Client: The target is urease accessory protein UreF from Haemophilus influenzae: MAQTLNRSLTDLGALLHLVDPTLPIGGFNHSNGLETFVQQRVVESKATLEEYVQTQLLQNWIYNDGAYLSLAFDAMNEGNFDRLCELDWQLSATKVARESREGSFKLGVRLLKIFIRYETHALLTAYQKAIAEKRVQGYFPIVFAMVAQAMGLTKADTLYAFYYNAAVGVITNGVKLIPLSQMDGQDILFDLRGSLVQAVELSFDPDEEWLGAATLANDIRAMQHEVLYTRLYMS

The starting minibinder is: RSERKAEAAFRLAEELEAGEIDLEEVKERAKVFADDPEAAMYALHLLRRTKTLDEEELTEVRKIILRAA

In silico complex, binder last:
Amino acid sequence: MAQTLNRSLTDLGALLHLVDPTLPIGGFNHSNGLETFVQQRVVESKATLEEYVQTQLLQNWIYNDGAYLSLAFDAMNEGNFDRLCELDWQLSATKVARESREGSFKLGVRLLKIFIRYETHALLTAYQKAIAEKRVQGYFPIVFAMVAQAMGLTKADTLYAFYYNAAVGVITNGVKLIPLSQMDGQDILFDLRGSLVQAVELSFDPDEEWLGAATLANDIRAMQHEVLYTRLYMS
Amino acid sequence: RSERKAEAAFRLAEELEAGEIDLEEVKERAKVFADDPEAAMYALHLLRRTKTLDEEELTEVRKIILRAA
């Protein structure tokens, strides 16, 4: 009884810490492309910013970062380090823009550096070593999943927190760019709770056939066999 | 380039909203976005904004775009 309550509260504490805006990891940019939508007057109001976030959640993030988070969480449950590295390679192949790649793995590396101080876990140590050896990049969705799993969080809570944090980032940028009031941003965030739950449900067991950008599956296989794969195994 | 595909996305959404085309025509024309993920997301947003398609229908369009890649 007392142990059950205490574990629930420490799990909540871990979740709150993982998404704390004061973490010294830098800004997370899930709003790539929003500026174009605003310049074109396609996103110009509270309602259209909310629709933009819904489209990112339900047609992008659940098939990209969220899906890789979900798969990495499963790999942690299975103790499958090779799978974690493979997922890192797949993410690297899907992030065509250099700024997007570097933004994501800089956050991931910094997140790991913070939480490895608190959580003793063989796979976190192995992954940090693999990053140092340039065998993986340390993409944020993968590290987020690894840290959350190591702290004993559930996959559902971890996915929700990830999508919530991403939505906050987009809404914050939209409030500045359009512009909107801070209260409009709060209204959007409050109204998105159903969409956030839906995103968790749809990405809990991802269908790998439908992941990523339009060219993802073919590009990853080619890179694995010819260029990126050779570099990882021949050094 | 992206400008041409952004224009195609606007026309697609306009025609759908006007009732000039149906979901099956949207799926066929959406294949043009297969090699441009940003244009695909732009198109999906514009299609959502029409209030004509539900989430499952938007997902069907995304799947067609991905398959055409």
């Amino acid at each position: 009884m007392a142990q059950t309550l205490n574990r629930s509260l420490t799990d909540l504490g871990a979740l709150l810490h993982l998404v704390d805006p004061t973490l010294p990891i830098g800004g997370f940019n899930h709003s790539n492309g929003l500026e174009t939508f605003v310049q074109q007057r396609v996103v110009e109001s509270k309602a259209t910013l909310e629709e933009y976030v819904q489209t990112q959640l339900l047609q992008n993030w659940i098939y990209n970062d969220g899906a890789y988070l979900s798969l990495a969480f499963d790999a942690m449950n299975e103790g499958n380090f090779d799978r974690l590295c493979e997922l890192d390679w797949q993410l690297s192949a899907t992030k065509v823009a250099r700024e997007s790649r570097e933004g994501s793995f800089k956050l991931g590396v910094r997140l790991l550096k913070i939480f490895i101080r608190y959580e003793t876990h063989a796979l976190l140590t192995a992954y940090q070593k693999a990053i140092a050896e340039k065998r993986v990049q340390g993409y944020f969705p993968i590290v987020f999943a690894m840290v959350a799993q190591a702290m004993g969080l559930t996959k559902a809570d971890t996915l929700y927190a990830f999508y919530y944090n991403a939505a906050v980032g987009v809404i914050t940028n939209g409030v500045k760019l359009i512009p909107l009031s801070q209260m409009d941003g709060q209204d959007i965030l409050f109204d998105l709770r159903g969409s956030l739950v839906q995103a968790v449900e749809l990405s809990f067991d991802p269908d790998e056939e439908w992941l990523g950008a339009a060219t993802l599956a073919n590009d990853i296989r080619a890179m694995q066999h010819e260029v990126l794969y050779t570099r990882l195994y021949m050094s | 380039r992206s400008e041409r595909k952004a224009e195609a996305a606007f026309r697609l959404a306009e025609e759908l909203e006007a009732g000039e085309i149906d979901l099956e025509e949207v799926k066929e024309r959406a294949k043009v976005f297969a090699d441009d993920p940003e244009a695909a997301m732009y198109a999906l947003h514009l299609l959502r904004r029409t209030k004509t398609l539900d989430e499952e229908e938007l997902t069907e369009v995304r799947k067609i775009i991905l398959r055409a890649a």

Consultant: All structures and binding changes here are computed predictions, unconfirmed by measurement.

Client: Binder Y42, in helix 3, rests against target F37 and V42. Does Y42F show enhanced predicted affinity over the start?

Consultant: No, comparable, so the start remains the working design. The new ring keeps both contacts and adds target Q40, suggesting that the hydroxyl is dispensable.

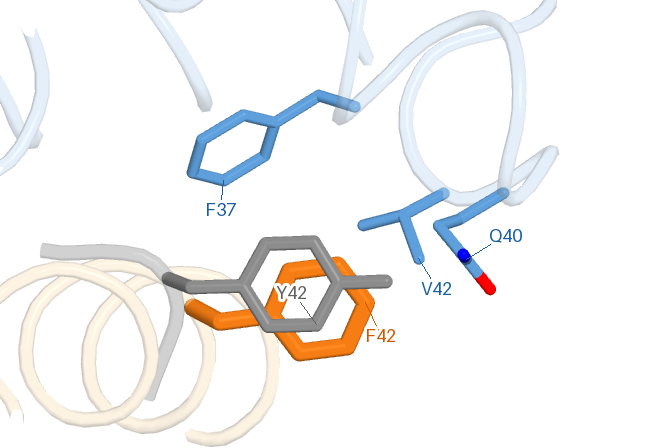
Y42F, with the old side chain gray, the new one orange, and target F37, Q40 and V42 blue. Throughout, dashed lines are the polar contacts of just the one model drawn; a bond that most other predictions lack is treated as absent in the text.

Client: In binder helix 4, T59 hydrogen-bonds to target Q59. Binder R62 lies against target Q59 and Y63 and bonds to the backbone of Q59, W210 and G212. Is T59N/R62L predicted to bind better, worse or the same?

Consultant: Worse, so it is dropped. The asparagine bonds to target Q59 and Y63, and the leucine touches both, but its hydrocarbon side chain cannot replace arginine's hydrogen bonds to the backbone. That is a likely cost, though neither swap is tested alone.

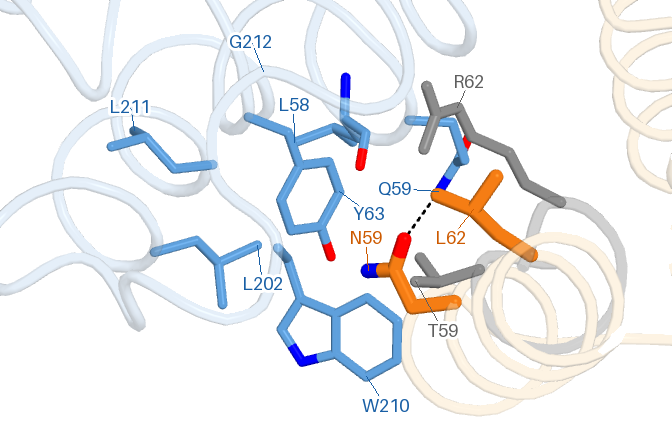
T59N/R62L beside target Q59, Y63, W210 and G212.

Client: In binder helix 3, H45 sits among target F37, V42, E51 and Y52, while binder R49 bonds to the target's V42 backbone. True or false: H45Y/R49K would cost some predicted binding.

Consultant: False; it gains in the prediction and becomes the working design. The tyrosine also reaches target V43 and T55 and bonds to the backbone of V42 and T48, while the lysine only grazes the surface. The larger ring may fill the site better, or removing the arginine may help.

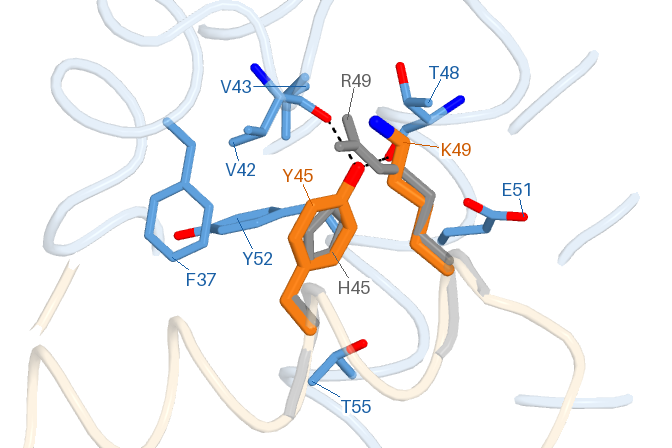
H45Y/R49K among target F37, V42, V43, T48, E51, Y52 and T55.

Client: Binder D35, in a loop, skims target R221, and binder P37, in helix 3, meets target A214. Binder R67, in helix 4, leans on target W210 and forms a salt bridge with E209. Imagine D35E/P37V/R67I: how would affinity compare?

Consultant: Far lower predicted affinity, so the working design stays. The binder has no reliable placement, leaving no new contacts to interpret. Losing the salt bridge or the rigid proline could matter, but that is conjecture.

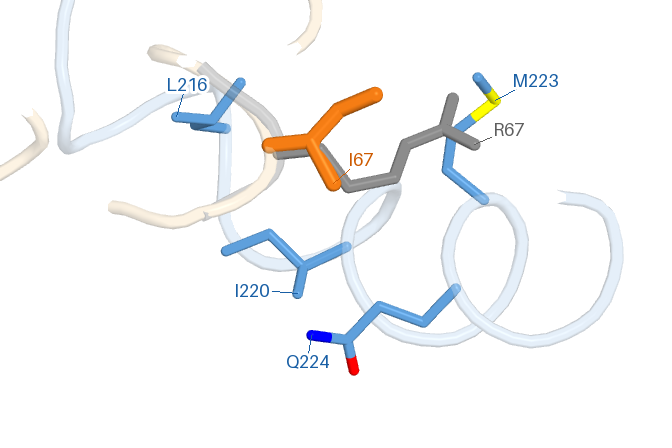
R67I, with the old binder overlaid on the new pose, near target L216, I220, M223 and Q224.

Client: Binder Y42 now touches target F37, Q40 and V42, with a hydrogen bond to Q40. The binder's last residue, A69, has no lasting contact. What's the verdict on Y42M/A69R?

Consultant: Neutral. Predicted binding is about unchanged, and the pair is set aside. Methionine covers the same patch without the hydrogen bond. Arginine reaches target A213, I220, V227 and M234 and bonds to Y229, but binder R67 loses its partners, so gains and losses may cancel.

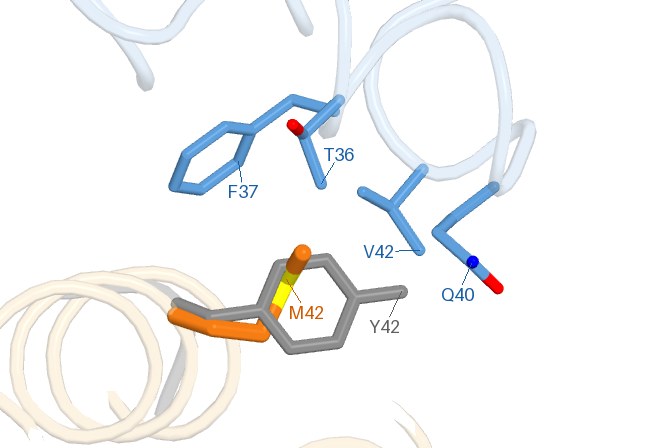
Y42M beside target T36, F37, Q40 and V42.

Client: Binder F10, in helix 1, rests on target V42, and binder Y42 still meets target F37, Q40 and V42. Does F10K/Y42M enhance predicted affinity?

Consultant: Yes, and both swaps carry forward. Lysine donates a hydrogen bond to the target's Q40 backbone, methionine lies against target F37 and Q40, and binder E38 gains a bond to target T36. Since Y42M also appears in the previous, neutral design, the lysine plausibly helps, though it is never isolated.

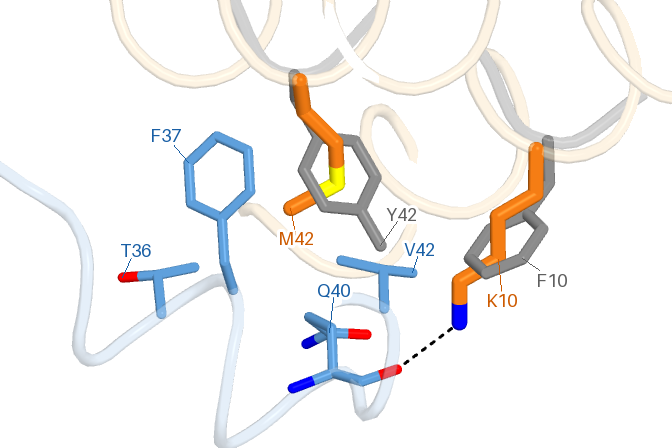
F10K/Y42M near target T36, F37, Q40 and V42.

Client: Binder L46, in helix 3, contacts target V42, and binder L66, in helix 4, contacts target W210. Is L46F/L66W better, worse or the same?

Consultant: Worse in predicted binding, so both leucines stay. Phenylalanine still meets target V42, while tryptophan spreads over target W210, G212, A213 and A214 and bonds to the G212 backbone. However, binder K10 and Y45 lose their bonds to the backbone of target Q40 and T48. The extra bulk may shift the binder away from those partners.

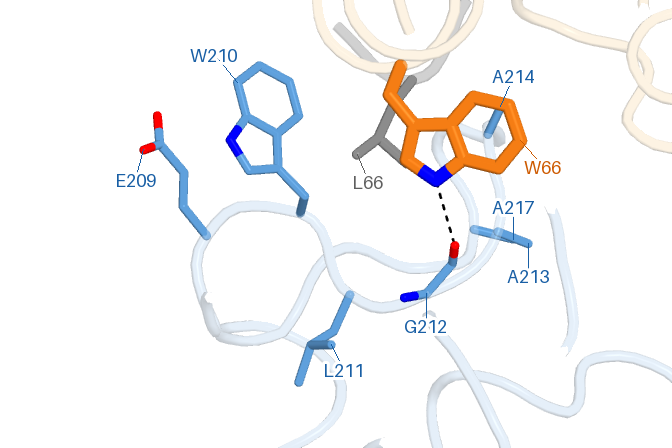
L66W beside target W210, G212, A213 and A214.

Client: The binder's first residue, R1, has no stable partner on the target. True or false: R1M would weaken predicted binding.

Consultant: False; computed binding improves, and the swap is kept. Methionine only brushes target T36, while binder E3 gains a hydrogen bond to target Q40. Removing a nearby positive charge might free that glutamate, but the methionine's own contact explains little.

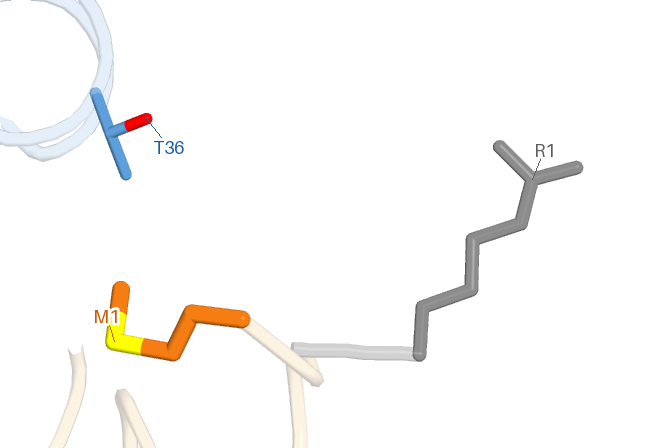
R1M near target T36, with the old binder overlaid on the new pose.

Client: Binder L66 now lies across target W210, A213 and A214. Imagine a version differing only by L66F. How would its affinity compare?

Consultant: Comparable in the prediction, so leucine remains. The ring keeps the two target alanines but leaves W210, and binder R62 loses its bond to that residue's backbone. A larger hydrophobic group seems to bring no net benefit here.

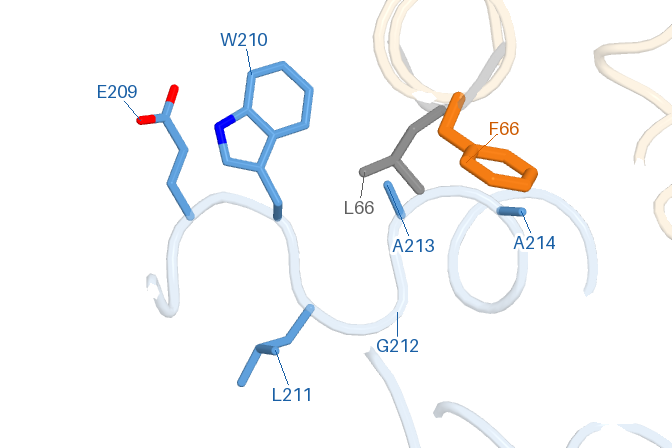
L66F near target W210, A213 and A214.

Client: Binder Y45 touches target F37, V42, V43, E51, Y52 and T55 and bonds to the V42 and T48 backbone. Binder L66 sits as before. What's the verdict on Y45I/L66Q?

Consultant: Neutral for predicted binding, and neither is kept. Isoleucine retains target F37, V42, Y52 and T55 without the hydrogen bonds. Glutamine touches target W210 and A214 and bonds to the backbone of W210 and L211. Either the tyrosine's bonds are worth little, or the glutamine compensates.

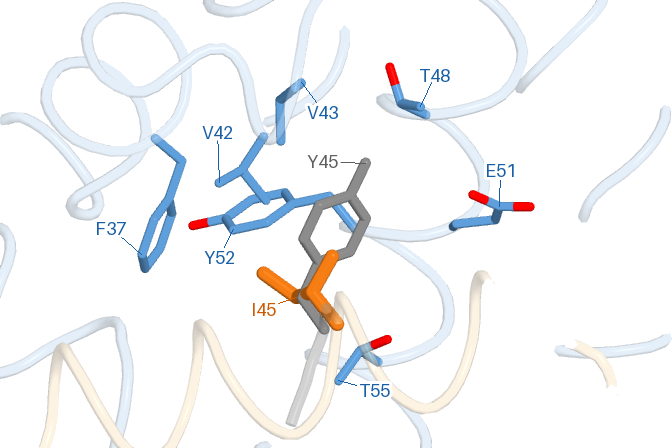
Y45I among target F37, V42, Y52 and T55.

Client: Binder K10 bonds to both the backbone and side chain of target Q40, while binder Y45 and L66 hold the contacts just described. Does K10S/Y45F/L66M show enhanced predicted affinity?

Consultant: No, comparable, so nothing changes. The short serine makes no lasting contact, phenylalanine occupies the tyrosine's site, and methionine touches target W210, G212 and A213. The lysine's bonds appear dispensable in this combination, perhaps offset by new packing such as binder M42 against target V42.

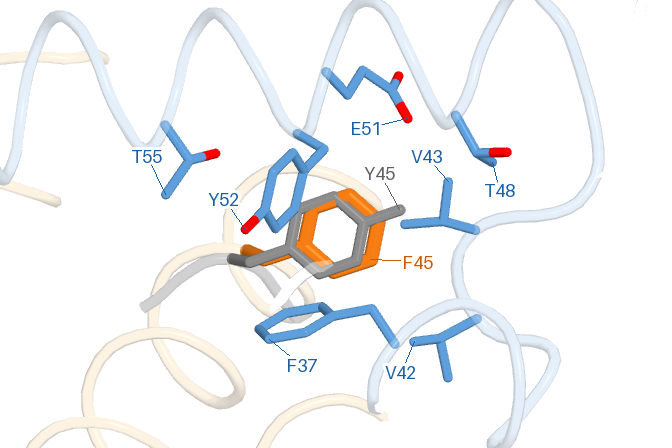
Y45F among target F37, V42, V43, T48, E51, Y52 and T55.

Client: Binder E3, in helix 1, bonds to target Q40, and binder Y45 still nestles by target F37, V42 and Y52. Is E3H/Y45R better, worse or the same?

Consultant: Far worse in predicted binding, and it is discarded. No trustworthy bound arrangement emerges. Placing arginine's charge in a largely hydrophobic site is a plausible cause, though losing the glutamate may contribute.

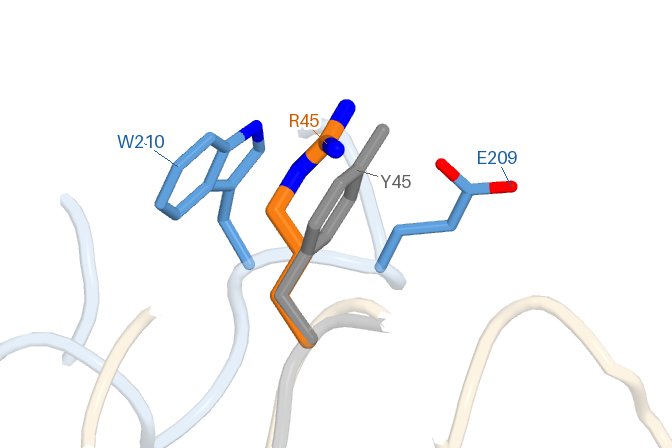
Y45R, with the old binder overlaid on the new pose, near target E209 and W210.

Client: Take binder Y45 again, with its bonds to the target's V42 and T48 backbone. True or false: Y45H alone would cost some binding.

Consultant: False; it gains slightly in the prediction, so the starting histidine returns to the working design. It touches target F37, V42, V43, T48, E51 and Y52 and keeps the V42 backbone bond. A smaller ring seems sufficient. The earlier H45Y/R49K gain may therefore come from the lysine, or depend on the surrounding sequence.

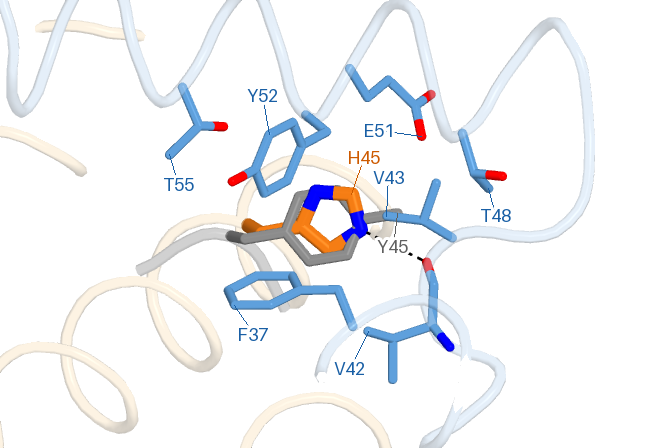
Y45H among target F37, V42, V43, T48, E51 and Y52.

Client: Binder K49 now rests on target T48, binder L66 meets target W210 and A213, and binder A69 has no regular partner. Imagine K49H/L66A/A69R: how would affinity compare?

Consultant: Higher predicted affinity, and all three carry forward. Histidine lies against target E51 and hydrogen-bonds to it. Alanine only skims the target's W210, A213 and A214, and arginine grazes N218. The bond to E51 is an appealing explanation, but the three contributions cannot be separated.

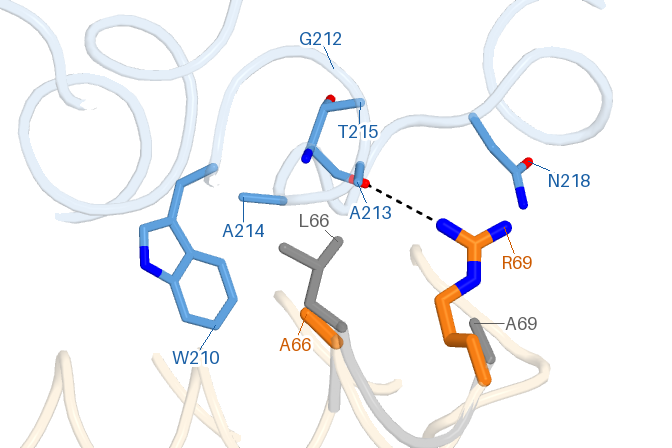
L66A and A69R near target W210, A213, A214 and N218.

Client: Binder R67 leans on target W210. What's the verdict on R67Q?

Consultant: Neutral. Modelled binding is about unchanged, and arginine stays. Glutamine lies against the same tryptophan, suggesting that this contact does not require a positive charge.

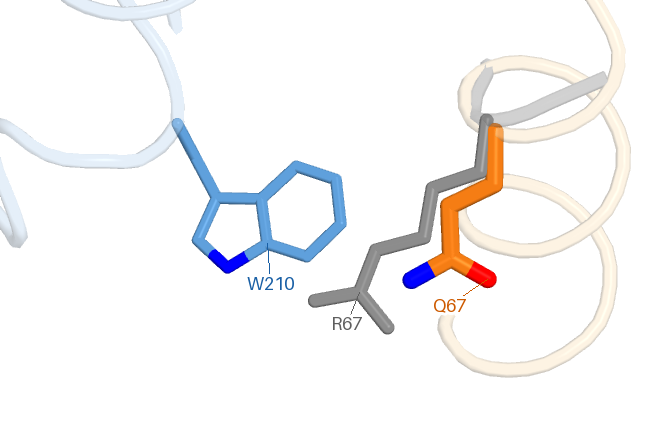
R67Q beside target W210, with the old binder overlaid on the new pose.

Client: Binder L44, in helix 3, makes only glancing contact with target T55 and Q59. Does L44N enhance predicted affinity?

Consultant: No, it is greatly diminished in the prediction, so leucine stays. The complex has no dependable geometry, and such faint original contacts do not explain the loss. Leucine may support the binder's own fold, which asparagine, polar and poorly suited to helices, could disturb.

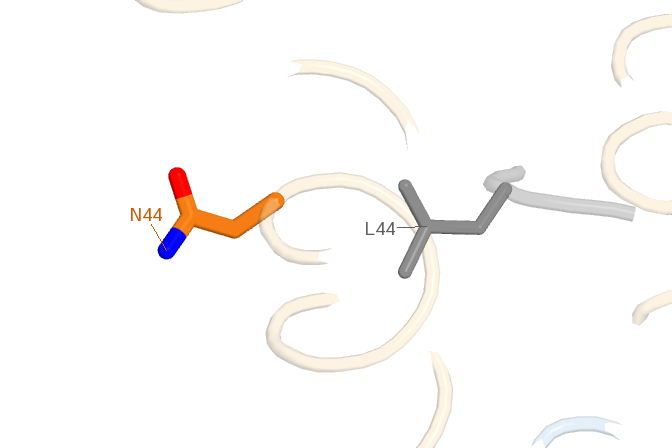
L44N, with the old binder overlaid on the new pose and no target residue close enough to draw.

Client: Which design is best overall?

Consultant: The working design, carrying R1M/F10K/Y42M/R49H/L66A/A69R relative to the start. It is predicted to bind far better, with a confidently modelled interface: MSERKAEAAKRLAEELEAGEIDLEEVKERAKVFADDPEAAMMALHLLRHTKTLDEEELTEVRKIIARAR

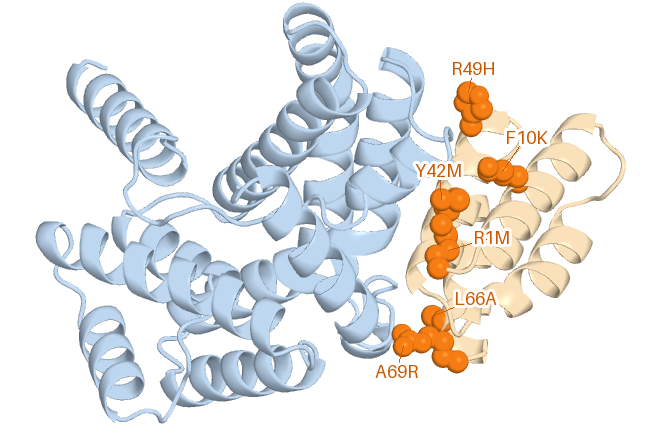
The final complex, with the target pale blue, the binder pale orange, and side chains that differ from the start as orange spheres.

Client: What does this target want from a binder?

Consultant: The predictions favor an interface carried by binder helices 3 and 4. On helix 3, binder M42, H45 and L46 cover the hydrophobic patch around target F37 and V42, while binder M41 meets target T55, Q56 and N60. Position 42 accepts methionine or an aromatic ring. At 45, histidine slightly beats tyrosine, and phenylalanine and isoleucine are tolerated alongside other swaps.

Around that patch, the favored design uses polar side chains: binder E3 and K10 for target Q40, binder E38 for target T36, and binder H49 and K51 for target E51. On helix 4, binder E55, T59 and R62 hydrogen-bond to target Q59, and the long side chains of binder K63 and R67 rest on target W210. Binder position 66 appears to need little bulk.

The predictions disfavor asparagine at binder position 44, even though it hardly meets the target. They also argue, from combined swaps only, against arginine at 45, replacing T59 and R62 together, pairing large aromatics at 46 and 66, and D35E/P37V/R67I.